The target was eukaryotic Sm protein F.

Target sequence: MSLTIKNPKQLLQELTGKSVAVKLKWGMEYRGVLKSFDNYMNFQLLNTEEYIDGVSQGNLGECLIRAHMP

Starting nanobody, numbered sequentially along the chain: QLQLVETGGGLVKPGGSLRLSCVVSGFTSDNYLMAWVRQAPGKELEWVSSIDGRDGDPYYEDSVKGRFTISTDNAKNTLYLQMSSLKPEDTAVYYCARFDLGPPAVIYWGQGTQVTVSS

Predicted starting complex, target first:
Amino acid sequence: MSLTIKNPKQLLQELTGKSVAVKLKWGMEYRGVLKSFDNYMNFQLLNTEEYIDGVSQGNLGECLIRAHMP
Amino acid sequence: QLQLVETGGGLVKPGGSLRLSCVVSGFTSDNYLMAWVRQAPGKELEWVSSIDGRDGDPYYEDSVKGRFTISTDNAKNTLYLQMSSLKPEDTAVYYCARFDLGPPAVIYWGQGTQVTVSS
């Protein structure tokens, strides 16, 4: 990942198509491939695995993660 | 187990100043980007400022250039946003975000702190 990208929106565009983990402050973590994101901090992930306190809860397939809201 | 906790929000008059803090707890990484983002009621998220964790190089959106300063204190694992010359249009919930860039990239979000600029 290049450090020349300083704009967070451009960074998210560069991460599209790559494996990411989205960690929420409530203890949930979603690991998958970033398909898309929007201006409301929603992330669409593919092949998504949910973790709660480090324990896998299973694969959710394609899902939408609301990063700033429960 | 990395956590982000924002503080420093409040009510301030136009022309005033506030400093927001985002304390990072848990493990540290040297390959990251941290950012401040804001959302006014009923509006889309607006990226405000970001900082590269390795070189400290900042980025600012045009609407805040010259008024806001992003910085870090590595000894305290804290990200700051110094806001000056505040305007009513700066009223929003301000979120701290962190992008750990290794593979895989890890994206962390805080819960936000309210800033209200009103007479």
């Amino acid at each position: 990942m290049s450090l020349t990208i300083k704009n967070p929106k451009q960074l998210l565009q560069e991460l599209t198509g790559k494996s990411v983990a989205v960690k929420l402050k409530w203890g949930m973590e979603y690991r998958g491939v970033l398909k898309s994101f929007d201006n409301y901090m929603n992330f669409q992930l593919l092949n998504t695995e949910e973790y709660i306190d480090g324990v896998s809860q299973g694969n959710l397939g394609e899902c939408l993660i609301r990063a700033h809201m429960p | 187990q990395l956590q982000l906790v924002e503080t420093g929000g409040g009510l301030v008059k136009p022309g005033g100043s506030l400093r927001l803090s985002c304390v990072v707890s848990g493990f540290t990484s040297d390959n990251y980007l941290m950012a401040w983002v804001r959302q006014a009621p009923g509006k889309e998220l607006e990226w405000v400022s970001s900082i590269d964790g390795r070189d400290g190089d900042p980025y600012y959106e045009d609407s805040v250039k010259g008024r806001f300063t992003i910085s870090t204190d590595n000894a305290k694992n804290t990200l700051y946003l110094q806001m000056s010359s505040l305007k009513p249009e700066d009223t929003a919930v301000y979120y701290c975000a962190r992008f750990d860039l290794g593979p895989p990239a890890v994206i962390y979000w805080g819960q936000g702190t309210q800033v209200t600029v009103s007479s």

All structures and binding outcomes described here were computed, and none was tested by experiment.

## Step 1: L101M and I107E

The predicted effect of L101M with I107E, both in CDR3, was much weaker binding. In the starting design, the first template, L101 lay against target M1 and L11, while I107 touched target F43 and made backbone hydrogen bonds to A21 and K23. The variant could not be placed reliably on the target. A carboxylate beside a hydrophobic surface was a plausible cause, although the substitutions were not separated. Neither was kept.

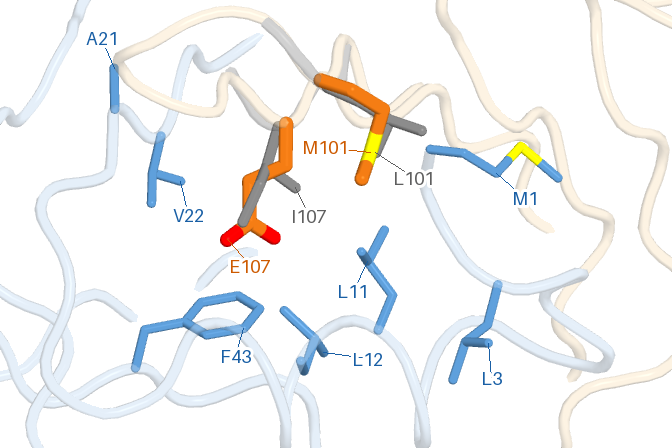
L101M and I107E near target M1, L11, A21 and F43, with old side chains gray, new ones orange and target residues blue. Only one of the repeated predictions is pictured each time, with dashes for its possible hydrogen bonds; the text follows the consensus of the predictions, so the two can differ.

## Step 2: D55Q

For binding to the target, D55Q in CDR2 was predicted to be neutral. The aspartate had formed a salt bridge with target K6. Glutamine found no lasting partner, and the bridge from binder D52 to the same lysine also disappeared. These ion pairs apparently contributed little, as is common where water competes for the charges. The template was unchanged.

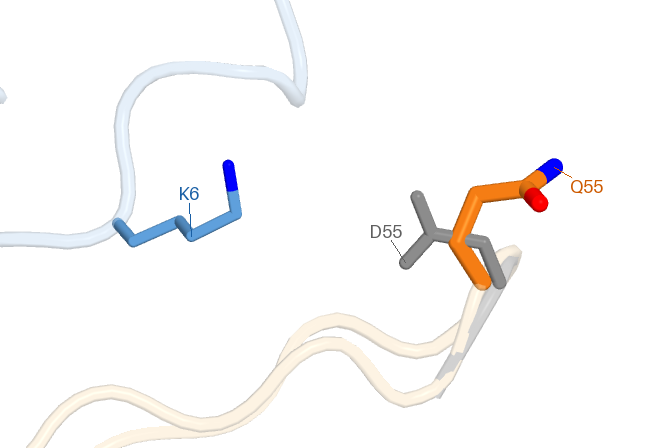
D55Q beside target K6.

## Step 3: Y59D

The Y59D mutant was expected to bind much as the template did. This CDR2 tyrosine had rested on target K6 and N7. Aspartate retained only K6, without forming a salt bridge, and binder W47 lost touch with target L12. The lost contacts seemed dispensable, but the substitution offered no gain and was dropped.

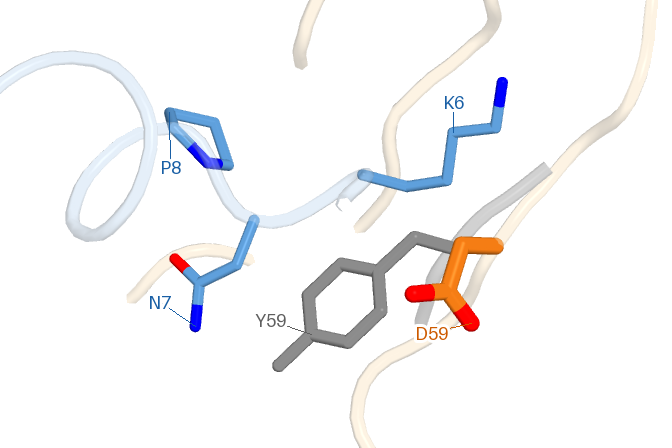
Y59D near target K6, N7 and P8.

## Step 4: Y59W

The Y59W variant was predicted to bind more avidly than the template. Tryptophan preserved the contacts with target K6 and N7 and extended to P8, although binder W47 again lost target L12. Proline rings pack well against aromatic faces, which may explain the advantage of the broader indole. This variant became the template.

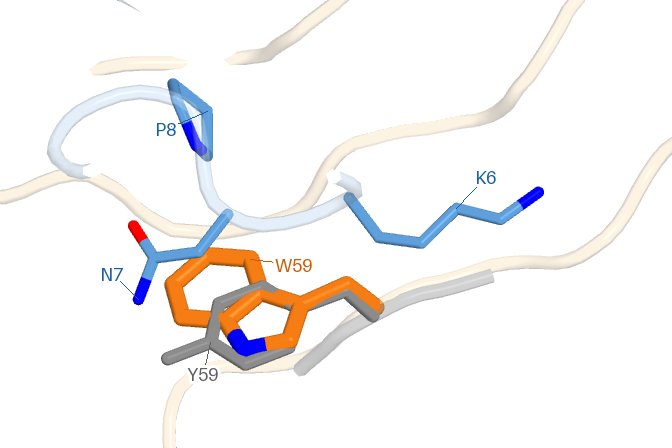
Y59W near target K6, N7 and P8.

## Step 5: L33Y

Checked in silico, L33Y in CDR1 looked like a severe downgrade. Leucine had fitted against target K6, P8 and L11. Tyrosine kept only L11 of these, adding contact with target I5 and a hydrogen bond to its backbone. Binder D52 and D55 lost their salt bridges, but that loss had been harmless in step 2, so a poor fit of the rigid ring was the likelier cause. The template retained leucine.

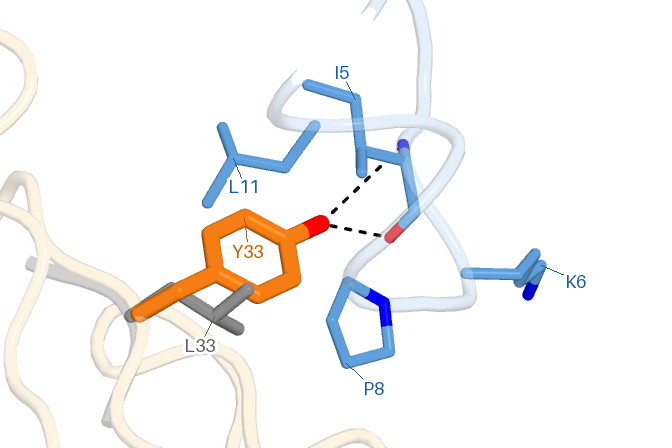
L33Y among target I5, K6, P8 and L11.

## Step 6: L33M, D52I and Y108Q

The predicted effect of combining L33M, D52I and Y108Q was stronger binding. Flexible methionine lay along target N7, P8 and L11. Isoleucine in CDR2 gave up the salt bridge to target K6 and only grazed I5, while glutamine in CDR3 maintained the tyrosine's contact with target K23.

Elsewhere in CDR3, P104 reached target V20 and A105 gained a backbone hydrogen bond to target S19. Closer seating of this loop may have helped, but no single substitution could be credited. All three entered the template.

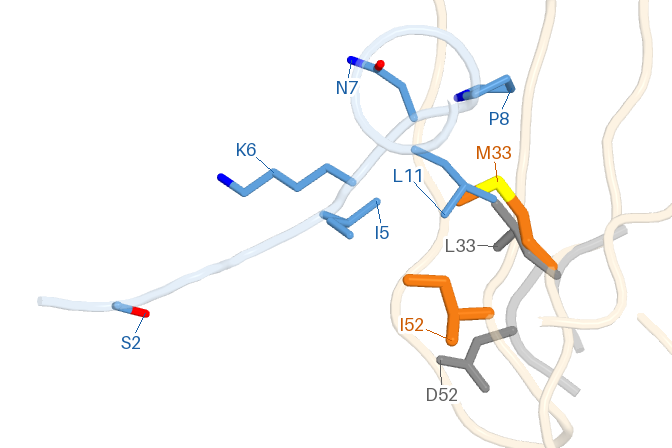
L33M and D52I near target I5, K6, N7, P8 and L11.

## Step 7: V106T

For binding, V106T in CDR3 was computed to be neutral. Threonine, which has nearly the shape of valine, still touched target K23 and added A21, while binder A105 lost its hydrogen bond to target S19. The position appeared to tolerate a hydroxyl group without profiting from it, and valine stayed.

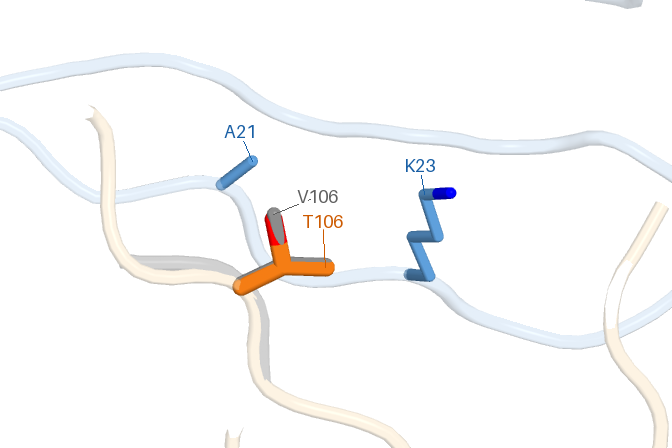
V106T beside target A21 and K23.

## Step 8: P58T and P104V

The mutant carrying P58T and P104V was expected to bind more avidly than the template. In CDR2, threonine brushed target K6, where proline had made no stable contact. In CDR3, valine covered target S19 and V20 just as proline had. Binder M33 and D57 gained packing against target K6, and binder I107 against target V20. Removing the prolines may have let the loops settle, though their separate contributions were unknown. Both substitutions were carried forward.

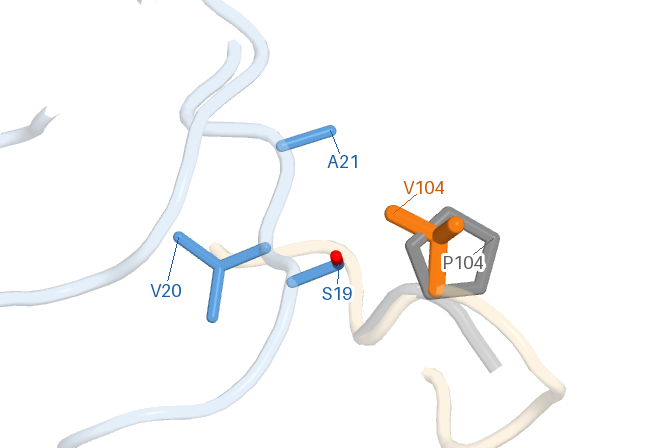
P104V beside target S19, V20 and A21.

## Step 9: M33I, D57S and Q108L

The variant with M33I, D57S and Q108L was predicted to bind less avidly than the template. Branched isoleucine reached only target L11, whereas methionine had also covered K6 and P8. Serine in CDR2 still touched target K6 but could not replace the aspartate's salt bridge. Leucine remained against target K23, yet the adjacent framework W109 lost target V22 and L24. Any of these losses could have mattered, and the set was discarded.

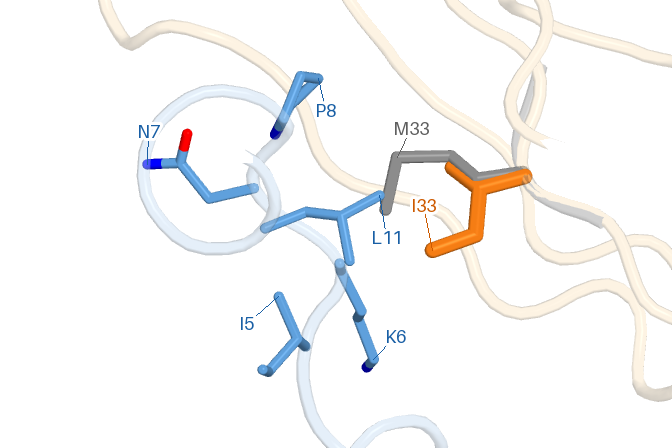
M33I near target K6, P8 and L11.

## Step 10: N31W, M33Y and W59Y

When modelled together, N31W, M33Y and W59Y looked like a major setback. Tryptophan in CDR1 made fuller contact with target L3 than asparagine had, and binder Y33 formed hydrogen bonds to the backbone of target K6 and N7. Binder Y59, however, gave up target N7 and P8. The result agreed with steps 4 and 5, which had favored tryptophan at 59 and disfavored tyrosine at 33. The template stood.

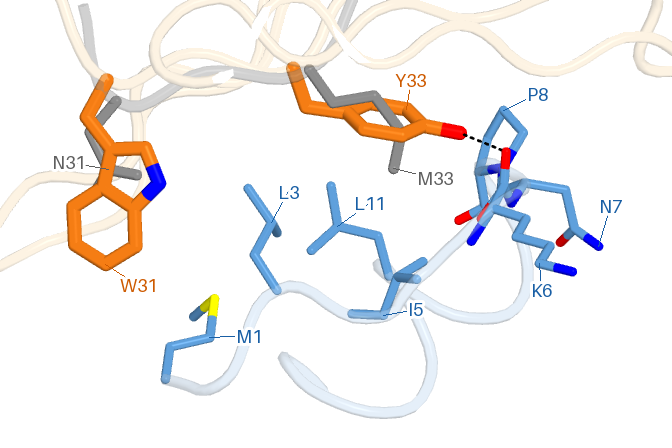
N31W and M33Y near target L3, K6, N7, P8 and L11.

## Step 11: N31S and A35R

The expected effect of N31S with A35R, both in CDR1, was far weaker binding. Binder N31 had only skimmed target L3, and A35 had done the same at target P8. No dependable complex emerged for the variant. A long, charged arginine probably lacked room where a methyl group had faced the target helix, though a role for serine was not excluded. Both were rejected.

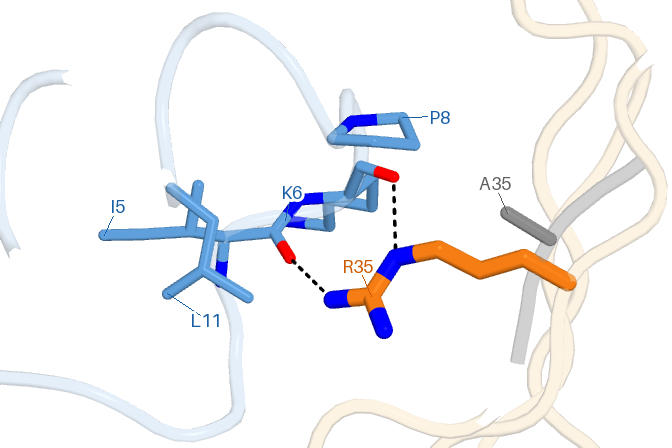
A35R near target K6, P8 and L11.

## Step 12: W59N, F99W and I107Q

For binding, the combination of W59N, F99W and I107Q was predicted to be highly detrimental. The nanobody adopted a different orientation. Its residue 59 left target K6, N7 and P8 for N39, and its CDR3 residue 99 left target L11 and L12 for a patch including V22, M41 and F43. Glutamine at 107 kept the backbone bond to target K23 but lost V20, A21 and F43. The new contacts evidently did not compensate for the original hydrophobic fit, and the template was retained.

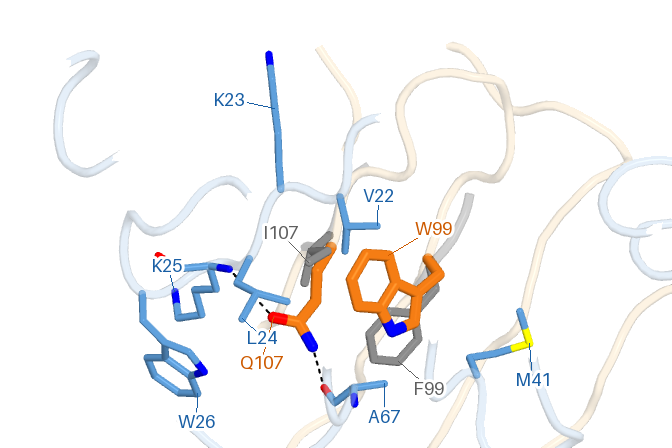
F99W and I107Q near target V22, K23, L24, M41 and A67, with the old binder laid onto the new pose.

## Step 13: M33L, F99W and V106F

The mutant bearing M33L, F99W and V106F was expected to bind far less avidly than the template. Binder M33 and F99 had shared the target helix around L11, and binder V106 had touched target K23. With no credible arrangement for the variant, contacts could not explain the result. Crowding by the two enlarged CDR3 side chains was one possibility, and nothing was carried forward.

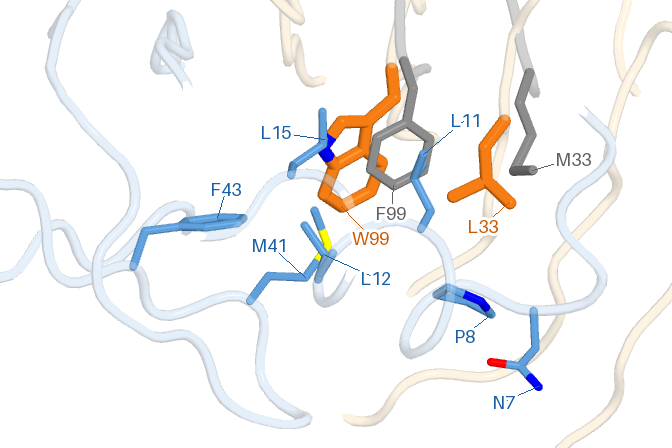
M33L and F99W near target P8, L11, L12 and F43.

## Step 14: A105P

The A105P variant was predicted to bind about as well as the template. Proline preserved this CDR3 position's contact with target L15 and its backbone hydrogen bond to A21 but, lacking an amide hydrogen, lost the bond to target S19. As in step 7, that bond appeared expendable. Alanine remained.

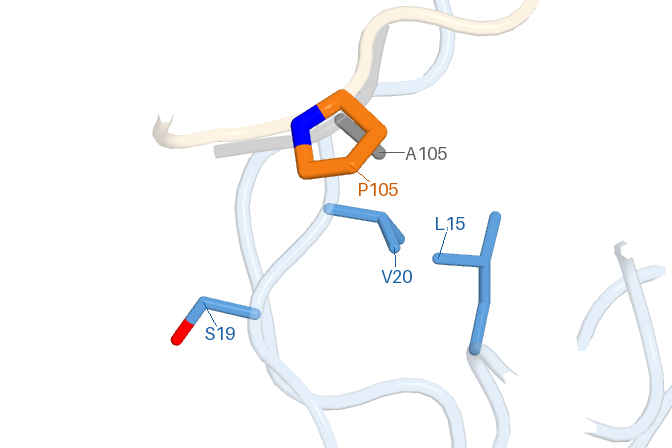
A105P beside target L15, S19 and V20.

## Step 15: M33L and Q108Y

Checked in silico, the double reversion M33L and Q108Y looked like a downgrade. Leucine held target K6 and L11 but lost P8. Tyrosine still met target K23, while binder I107 lost target V20 and binder W109 lost target V22 and L24. W109 had suffered likewise in step 9, suggesting that glutamine at 108 helped its neighbor to seat. Neither reversion was kept.

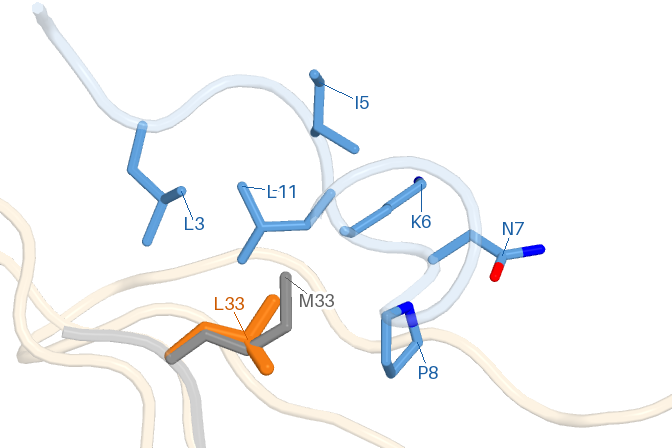
M33L near target K6, P8 and L11.

## Step 16: M33L, I52N and V104I

The predicted effect of M33L, I52N and V104I was neither stronger nor weaker binding. Here leucine matched methionine's contacts with target K6, P8 and L11, and isoleucine matched valine's with target S19 and V20. Asparagine at 52 lost target L3 at little apparent cost. The tolerance of leucine pointed toward Q108Y as the liability in step 15, without proving it. The template was unchanged.

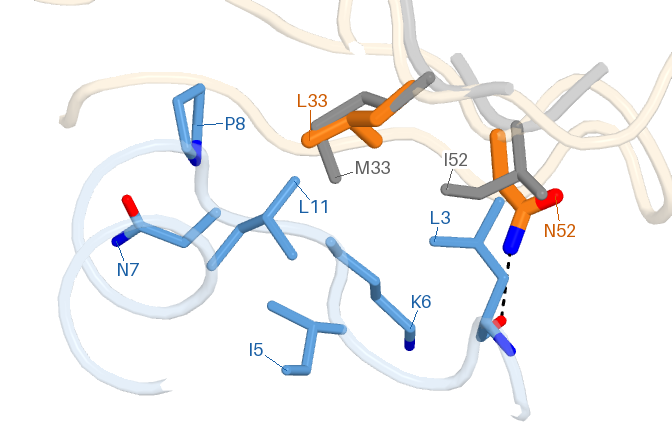
M33L and I52N near target L3, K6, P8 and L11.

## The final design

The best design was the template from step 8, carrying L33M, D52I, P58T, Y59W, P104V and Y108Q. Its interface was modelled with confidence, and it was predicted to bind far better than the starting nanobody.

Final sequence: QLQLVETGGGLVKPGGSLRLSCVVSGFTSDNYMMAWVRQAPGKELEWVSSIIGRDGDTWYEDSVKGRFTISTDNAKNTLYLQMSSLKPEDTAVYYCARFDLGPVAVIQWGQGTQVTVSS

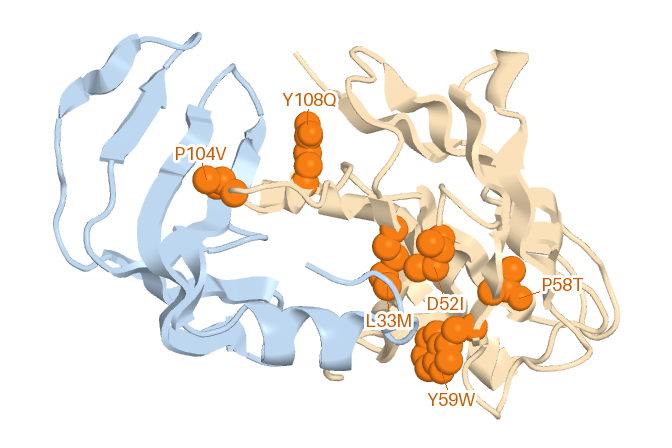
The final complex, with the target pale blue, the binder pale orange and side chains that differ from the start as orange spheres.

The predictions favored well-fitted nonpolar side chains around the target helix bearing P8, L11 and L12. On the binder, these were tryptophan at 59, methionine or in some settings leucine at 33, and the original W47, F99 and L101. Salt bridges from binder positions 52 and 55 to target K6 were dispensable.

Along the target strand, the favored designs paired the backbone of binder residues 105 and 107 with target A21 and K23, and placed binder I107 and W109 against the hydrophobic surface around target F43. Valine or isoleucine suited position 104 and glutamine suited 108, though these were tested only in combinations. Framework E44 and L45 hydrogen-bonded to target N39 and were never varied.

The clearest thing to avoid was tyrosine at 33, despite its added hydrogen bonds. On the less certain evidence of combined substitutions, the predictions also disfavored arginine at 35, tryptophan at 99 and a polar or charged side chain at 107.